Client: The target is ribonuclease P protein subunit p14: MPAPATTYERIVYKNPSEYHYMKVRLEFQDGGVGLNAAQFKQLLISALKELFGEVDAALPLDVLTYEEKTLSAILRICSSGLVKLWSSLTLLGSYKGKNCAFRVIQVSPFLLALSGNSRELVLN

The starting nanobody, numbered sequentially along its chain, is: QVQLVESGGGSVQAGGSLRLSCAASGSIRAIIAAGWYRQAPGKQRELVAAIFIDGRTKYADFVKGRFTISRDNAKNTVYLQMNSLKPEDTAVYYCKALILTSHPYTYDTQYWGQGTQVTVSS

Structure prediction before any mutation:
């Protein structure tokens, strides 16, 4: 499914990699709700759909890892969809009536860059 | 280093107007997406409006055409024009943005402003 070429895709899509990887965490302001892996992926798709419509919500998006206790994941998105996904996660504000936000911890064309552990997170 | 600075808040009578600004400074290649949120005392933070690099906008239902989000890419600034203000609009307004810098693969590429108070009197 070809992604449409746009100004923001040309700005961001300088990297020739087919995919980008994102390390993300969903955070609730006041306690939260639990999400299993299917619900977490559906939230991502819904965020894309809400802002960019159903065609863009069908972009290849995989949840490579998911930790239910921390609501943390490593995502894979086709590089043409990176900006749309990132924008949708940045602007998400609620889930099931609860205030929340995604924290995008790392973005990289290389999965191993995301496996760097607590040193970068601590030194931040 | 990137900073977001909000301005334009203040006190106004019901029916009045305010224009909020969110200026981004530093090594900025582009503002990919930006949004305004608000939080009233004792309430949850809620999205008010969003604007994307392609010009698309999104508004919360409670805006009902009263607010307009816009951007000036030359000044790296995002605006919220608020018209027909109601006492219910009283809140701290926050800007949040996704900014493309020379280091797009570092975490914490999302930026928040410190907030600007909007108070609407009856």
């Amino acid at each position: 499914m070809p992604a449409p070429a746009t100004t923001y895709e040309r700005i961001v899509y300088k990297n020739p990699s087919e995919y980008h990887y994102m390390k993300v965490r969903l955070e609730f302001q006041d306690g939260g709700v639990g999400l299993n892996a299917a619900q977490f992926k559906q939230l991502l798709i819904s965020a894309l759909k809400e802002l960019f419509g159903e065609v863009d919500a069908a972009l290849p998006l995989d949840v490579l890892t998911y930790e239910e206790k921390t609501l943390s994941a490593i995502l894979r998105i086709c590089s043409s969809g990176l900006v749309k996904l990132w924008s949708s996660l940045t602007l998400l504000g609620s889930y099931k009536g609860k205030n929340c936000a995604f924290r995008v911890i790392q973005v990289s064309p290389f999965l191993l860059a995301l496996s760097g552990n607590s040193r970068e997170l601590v030194l931040n | 280093q990137v900073q977001l600075v909000e301005s334009g808040g203040g006190s106004v009578q019901a029916g009045g107007s305010l224009r909020l600004s969110c200026a981004a400074s530093g090594s900025i290649r582009a503002i990919i997406a930006a949004g305004w949120y608000r939080q009233a005392p004792g309430k949850q933070r809620e999205l008010v409006a969003a604007i994307f690099i392609d010009g698309r906008t999104k508004y919360a239902d409670f805006v009902k055409g009263r607010f307009t989000i816009s951007r000036d890419n030359a000044k790296n600034t995002v605006y919220l024009q608020m018209n027909s203000l109601k006492p219910e609009d009283t809140a701290v307004y926050y800007c949040k943005a996704l900014i493309l810098t020379s280091h797009p693969y570092t975490y914490d590429t999302q930026y928040w402003g410190q907030g600007t108070q909007v108070t609407v009197s009856s």

Consultant: The structures and binding outcomes here are all predictions, with no measurements behind them.

Client: In the first round, does the binder with A34T and K58N lose affinity for the target?

Consultant: No, it gains a great deal of predicted affinity. Binder Lys58, in CDR2, forms a salt bridge with target Glu50. Asn58 instead hydrogen-bonds to that residue's backbone and still rests against target Leu51. In CDR1, Ala34 grazes target Leu91, whereas Thr34 has no lasting contact. The pose also shifts, bringing binder Gln44 to the backbone of target Gly97 and binder Leu100 against target Trp86. Neither substitution can be credited alone, and both enter the reference, the best design so far.

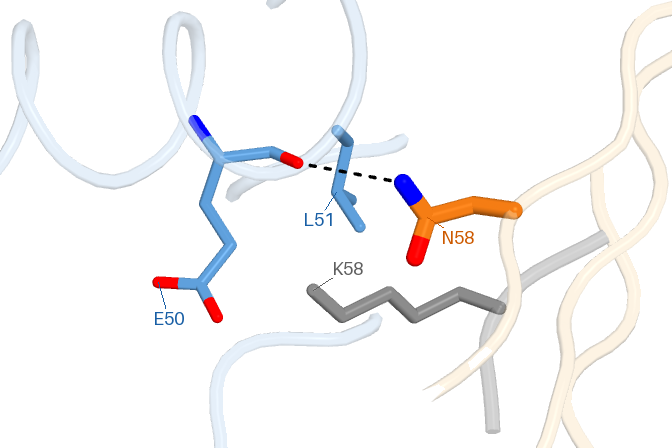
K58N beside target Glu50 and Leu51, with the old side chain gray, the new one orange and target residues blue. Throughout, dashed lines are the polar contacts of just the one model drawn; the text goes by what most predictions agree on, which may be fewer bonds.

Client: What would you expect from G35L?

Consultant: Expect much weaker binding. Binder Gly35, in CDR1, just brushes target Leu91, and with leucine there is no reliable bound model. Glycine has no side chain, so there may be no room for one.

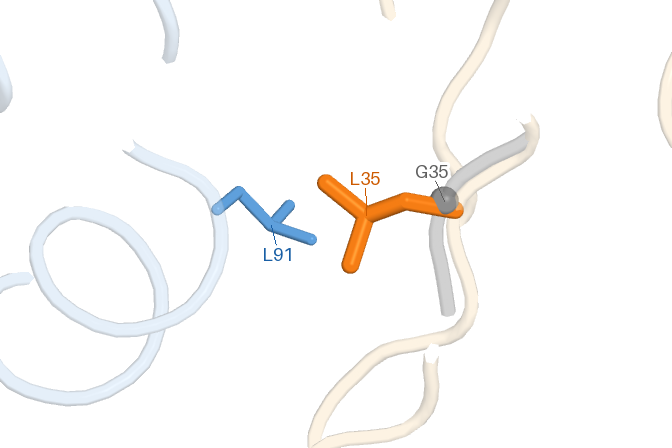
G35L overlaid on the reference pose, near target Leu91.

Client: Tighter or looser after L100I with D108F?

Consultant: Far looser, by prediction. In the reference's CDR3, Leu100 lies against target Trp86 and Asp108 forms a salt bridge with target Arg103. Isoleucine branches closer to the backbone, and phenylalanine cannot pair charges. Either might matter, but the variant has no dependable pose to examine.

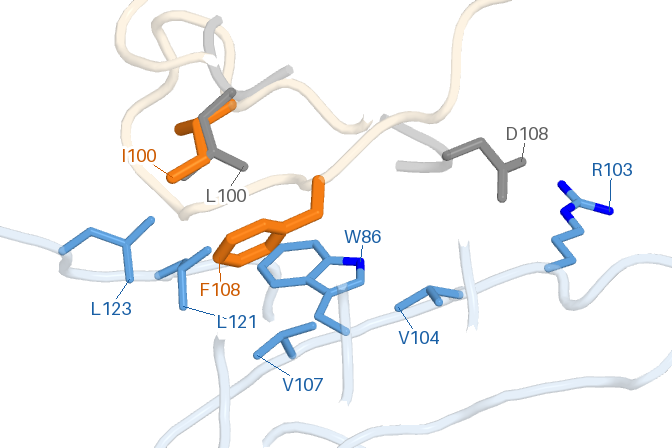
L100I and D108F overlaid on the reference pose, with target residues including Trp86 and Arg103.

Client: Were the binder to carry F52V, how would it fare?

Consultant: Likely worse than the reference. Binder Phe52, in CDR2, spans Leu51, Phe52, Ser87 and Leu91 on the target's helices. Valine reaches only the target's Phe52, which probably leaves this largely nonpolar patch poorly covered.

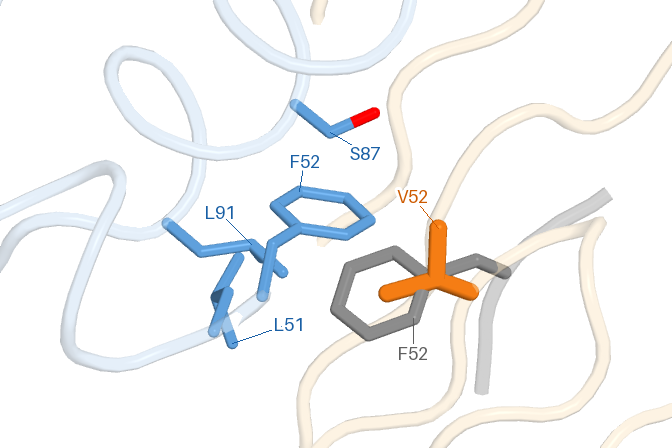
F52V with target Leu51, Phe52, Ser87 and Leu91.

Client: Does the F52R variant lose affinity?

Consultant: Yes, predicted affinity falls sharply, and no convincing complex emerges. Arginine puts a flexible, charged chain where the ring met nonpolar target side chains, and burying that charge is probably costly.

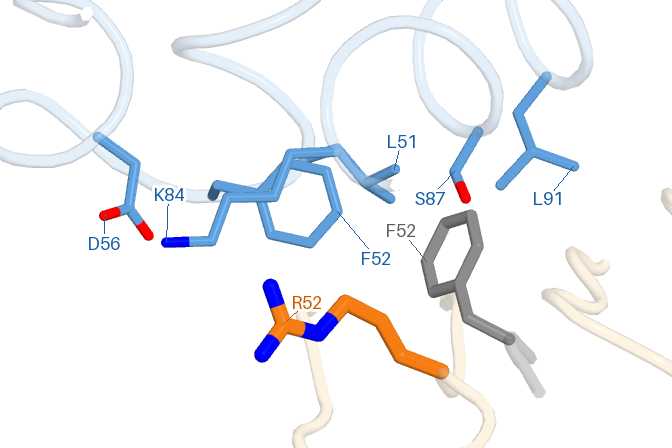
F52R with target residues including Phe52, Asp56, Lys84 and Leu91.

Client: What would you expect if L98F were applied?

Consultant: Expect weaker binding. Binder Leu98, in CDR3, sits against target Trp86 and Thr90. Phenylalanine keeps both and adds target Ser87, but binder Leu100 loses its contact with Trp86. The larger ring may gain its place at a neighbour's expense.

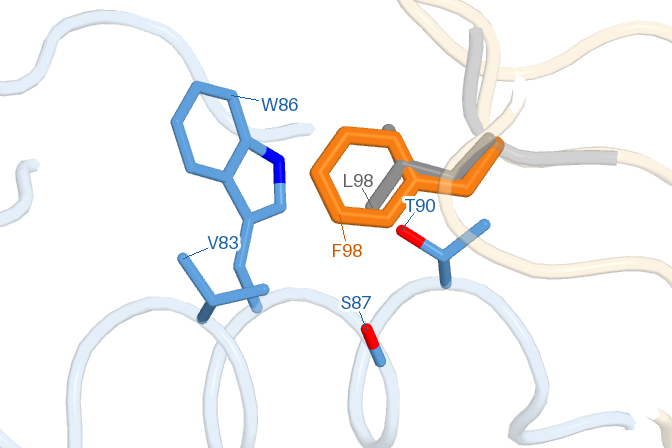
L98F with target Val83, Trp86, Ser87 and Thr90.

Client: Tighter or looser after R29I?

Consultant: Neither, really, in the prediction. Binder position 29, in CDR1, makes no sustained target contact as arginine or isoleucine. Binder Tyr105 picks up contacts with target Val107 and Ser108, without evident benefit. The reference keeps Arg29.

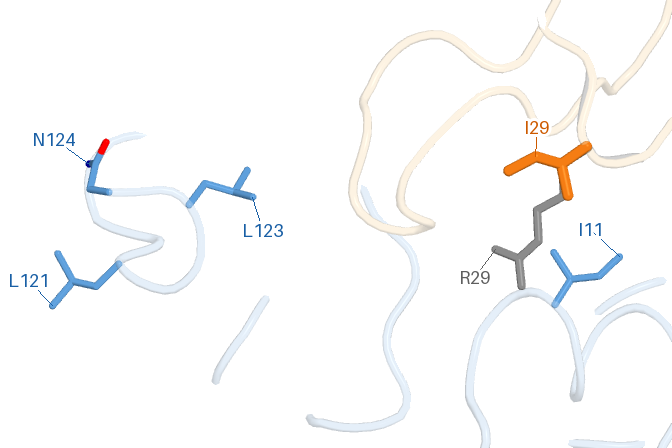
R29I with target Ile11, Leu121, Leu123 and Asn124.

Client: How would a binder carrying L98Y fare?

Consultant: Likely far worse than the reference. Leucine's fit against target Trp86 and Thr90 gives way to an uncertain pose. Tyrosine has phenylalanine's bulk plus a hydroxyl that needs a partner, so it may be both too large and too polar.

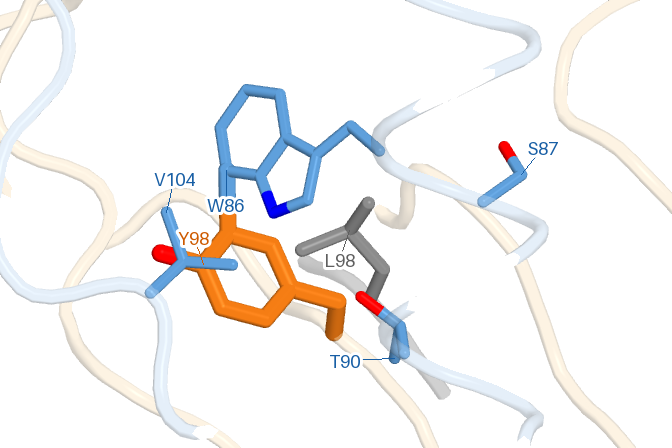
L98Y with target Trp86, Ser87, Thr90 and Val104.

Client: Does F52L cost the binder affinity?

Consultant: Yes, a large loss is predicted, with no trustworthy pose. Leucine is hydrophobic, so that property alone seems insufficient for the patch around target Leu51 and Leu91, where a flat ring may be needed. The contacts don't explain why leucine fares worse than valine.

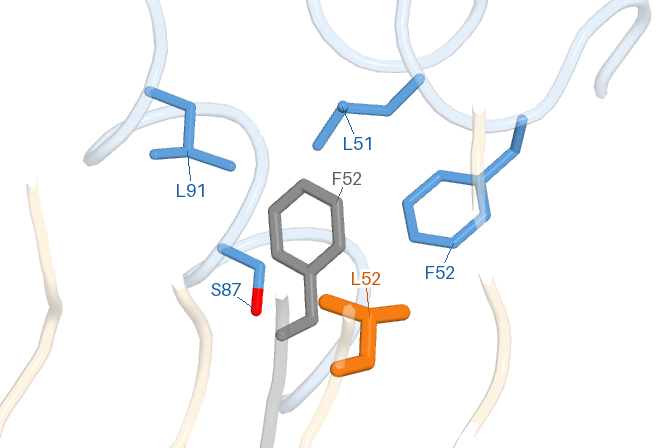
F52L with target Leu51, Phe52, Ser87 and Leu91.

Client: What would you expect from G35V together with P104L?

Consultant: Expect much weaker binding, with no settled placement. Valine adds bulk where binder Gly35 approaches target Leu91, as leucine did. Binder Pro104 has no regular target contact, but replacing it could loosen CDR3. The two effects can't be separated here.

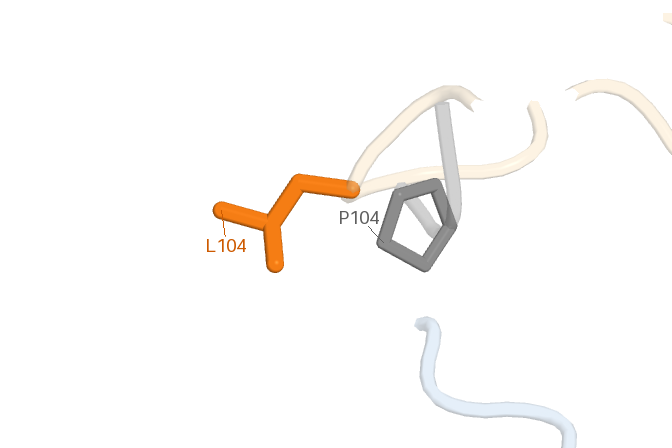
P104L overlaid on the reference pose, with no target residue near enough to draw.

Client: Tighter or looser after F52N?

Consultant: Much looser, as modelled, and the binder cannot be placed with confidence. Asparagine's small polar amide is probably a poor replacement for a ring lying against target Leu51, Phe52 and Leu91.

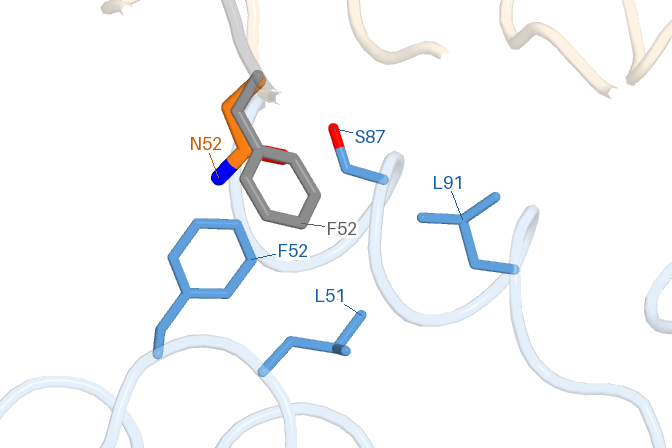
F52N overlaid on the reference pose, with target Leu51, Phe52, Ser87 and Leu91.

Client: Were the binder to carry L98D, how would it compare?

Consultant: Likely far worse than the reference, with no credible bound arrangement. Aspartate removes the nonpolar surface that leucine offers target Trp86 and Thr90, and its charge would presumably have to shed water to sit there.

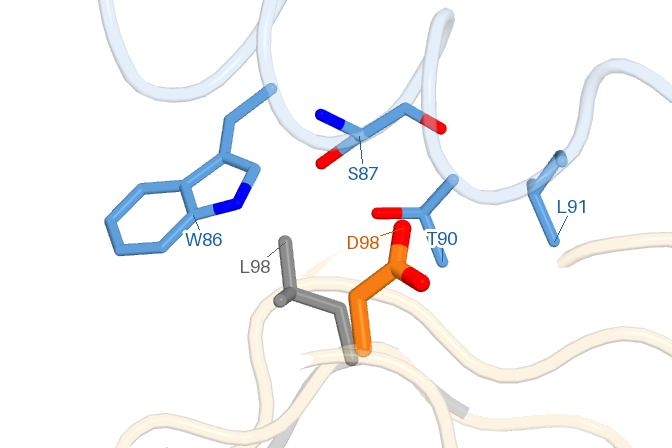
L98D overlaid on the reference pose, with target Trp86, Ser87, Thr90 and Leu91.

Client: Does the Y107G variant lose affinity?

Consultant: No, it gains predicted affinity. Binder Tyr107, in CDR3, leans on target Ile105, while glycine only skims target Val104. The salt bridge from binder Asp108 to target Arg103 also goes, so the contacts don't account for the gain. Glycine may let the loop adopt an easier shape. Y107G joins the reference.

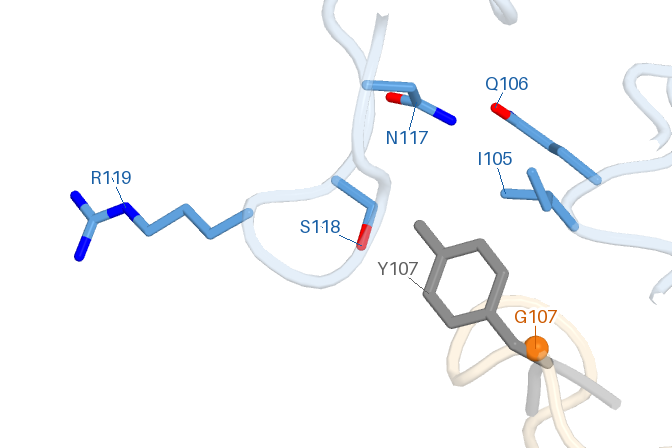
Y107G with target residues including Ile105 and Gln106.

Client: What would you expect from T34A, restoring the starting residue?

Consultant: Expect weaker binding. Alanine regains a faint contact with target Leu91 that binder Thr34 lacks, so direct contact is no explanation. This round isolates a benefit of threonine, perhaps in supporting the binder's local structure, and Thr34 stays.

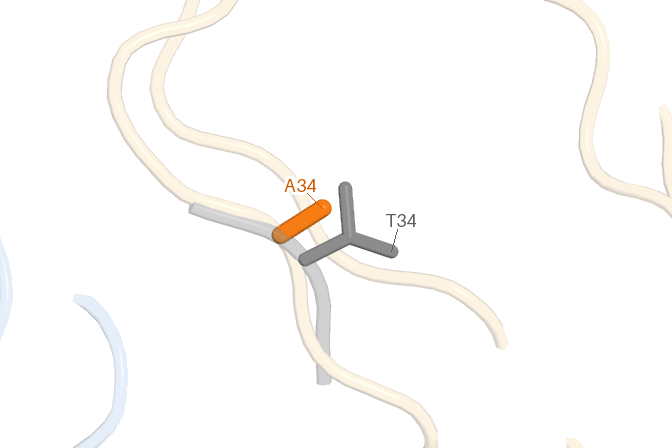
T34A, with no target residue near enough to draw.

Client: Tighter or looser after I32L?

Consultant: Tighter, by prediction. Binder Ile32, in CDR1, only grazes target Val83 and Ser87, whereas leucine settles against Val83 and Trp86. Moving the branch outward seems to suit this helix. Binder Gln44 also gains a hydrogen bond to target Asn99. I32L is carried forward.

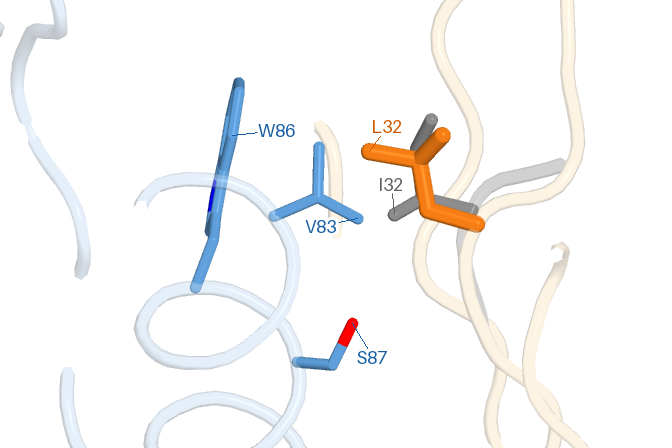
I32L with target Val83, Trp86 and Ser87.

Client: How would the binder fare with K96T and Q110I?

Consultant: Likely far worse than the reference. Both original CDR3 residues rest on target Thr90. Binder Lys96 hydrogen-bonds to its backbone, and binder Gln110 to the backbone of target Phe102. The variant has no well-defined pose. Threonine may be too short, and isoleucine's side chain cannot hydrogen-bond, but neither substitution can be blamed alone.

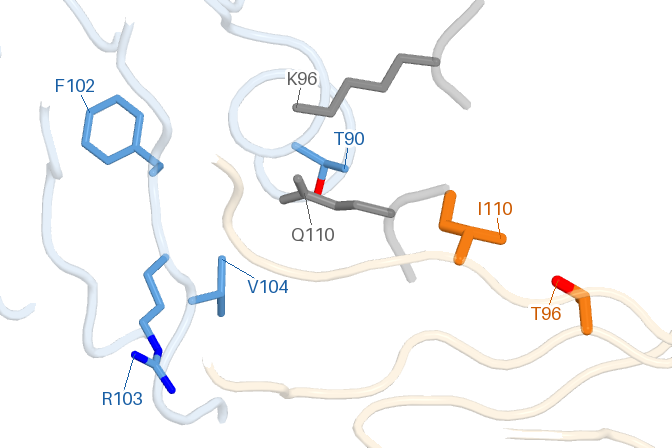
K96T and Q110I with target Thr90, Phe102, Arg103 and Val104.

Client: Does the F52T variant lose affinity?

Consultant: Yes, the computed loss is large. Like valine, threonine keeps the target's Phe52 but gives up Leu51, Ser87 and Leu91, and its hydroxyl may suit the patch even less. Binder Tyr105 gains contact with target Trp86, while binder Gln44 loses its bond to target Asn99.

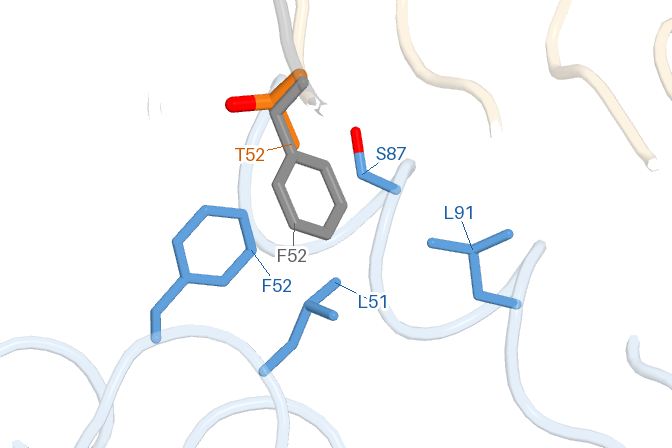
F52T with target Leu51, Phe52, Ser87 and Leu91.

Client: Which design is best overall?

Consultant: The one carrying I32L, A34T, K58N and Y107G, predicted to bind far better than the start: QVQLVESGGGSVQAGGSLRLSCAASGSIRAILATGWYRQAPGKQRELVAAIFIDGRTNYADFVKGRFTISRDNAKNTVYLQMNSLKPEDTAVYYCKALILTSHPYTGDTQYWGQGTQVTVSS

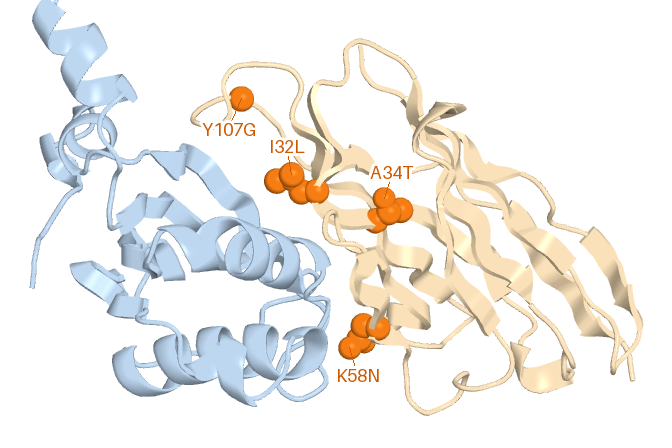
The final complex, target pale blue and binder pale orange, with side chains that differ from the start as orange spheres.

Client: What does this target want from a binder?

Consultant: The predictions favor closely fitted nonpolar side chains on its helices. That means an aromatic Phe52 on the binder, over target Leu51, Phe52, Ser87 and Leu91, and leucines at binder positions 32, 98 and 100 around target Trp86.

The favored design also hydrogen-bonds to the target's backbone through binder Tyr37, Gln44, Asn58, Lys96, Tyr105 and Gln110, though no round isolates those bonds. Binder Thr34 and Gly107 are preferred despite little direct contact.

The predictions argue against replacing binder Phe52, even with an aliphatic residue, putting a ring or a negative charge at 98, enlarging Gly35, or giving up Lys96 and Gln110 together.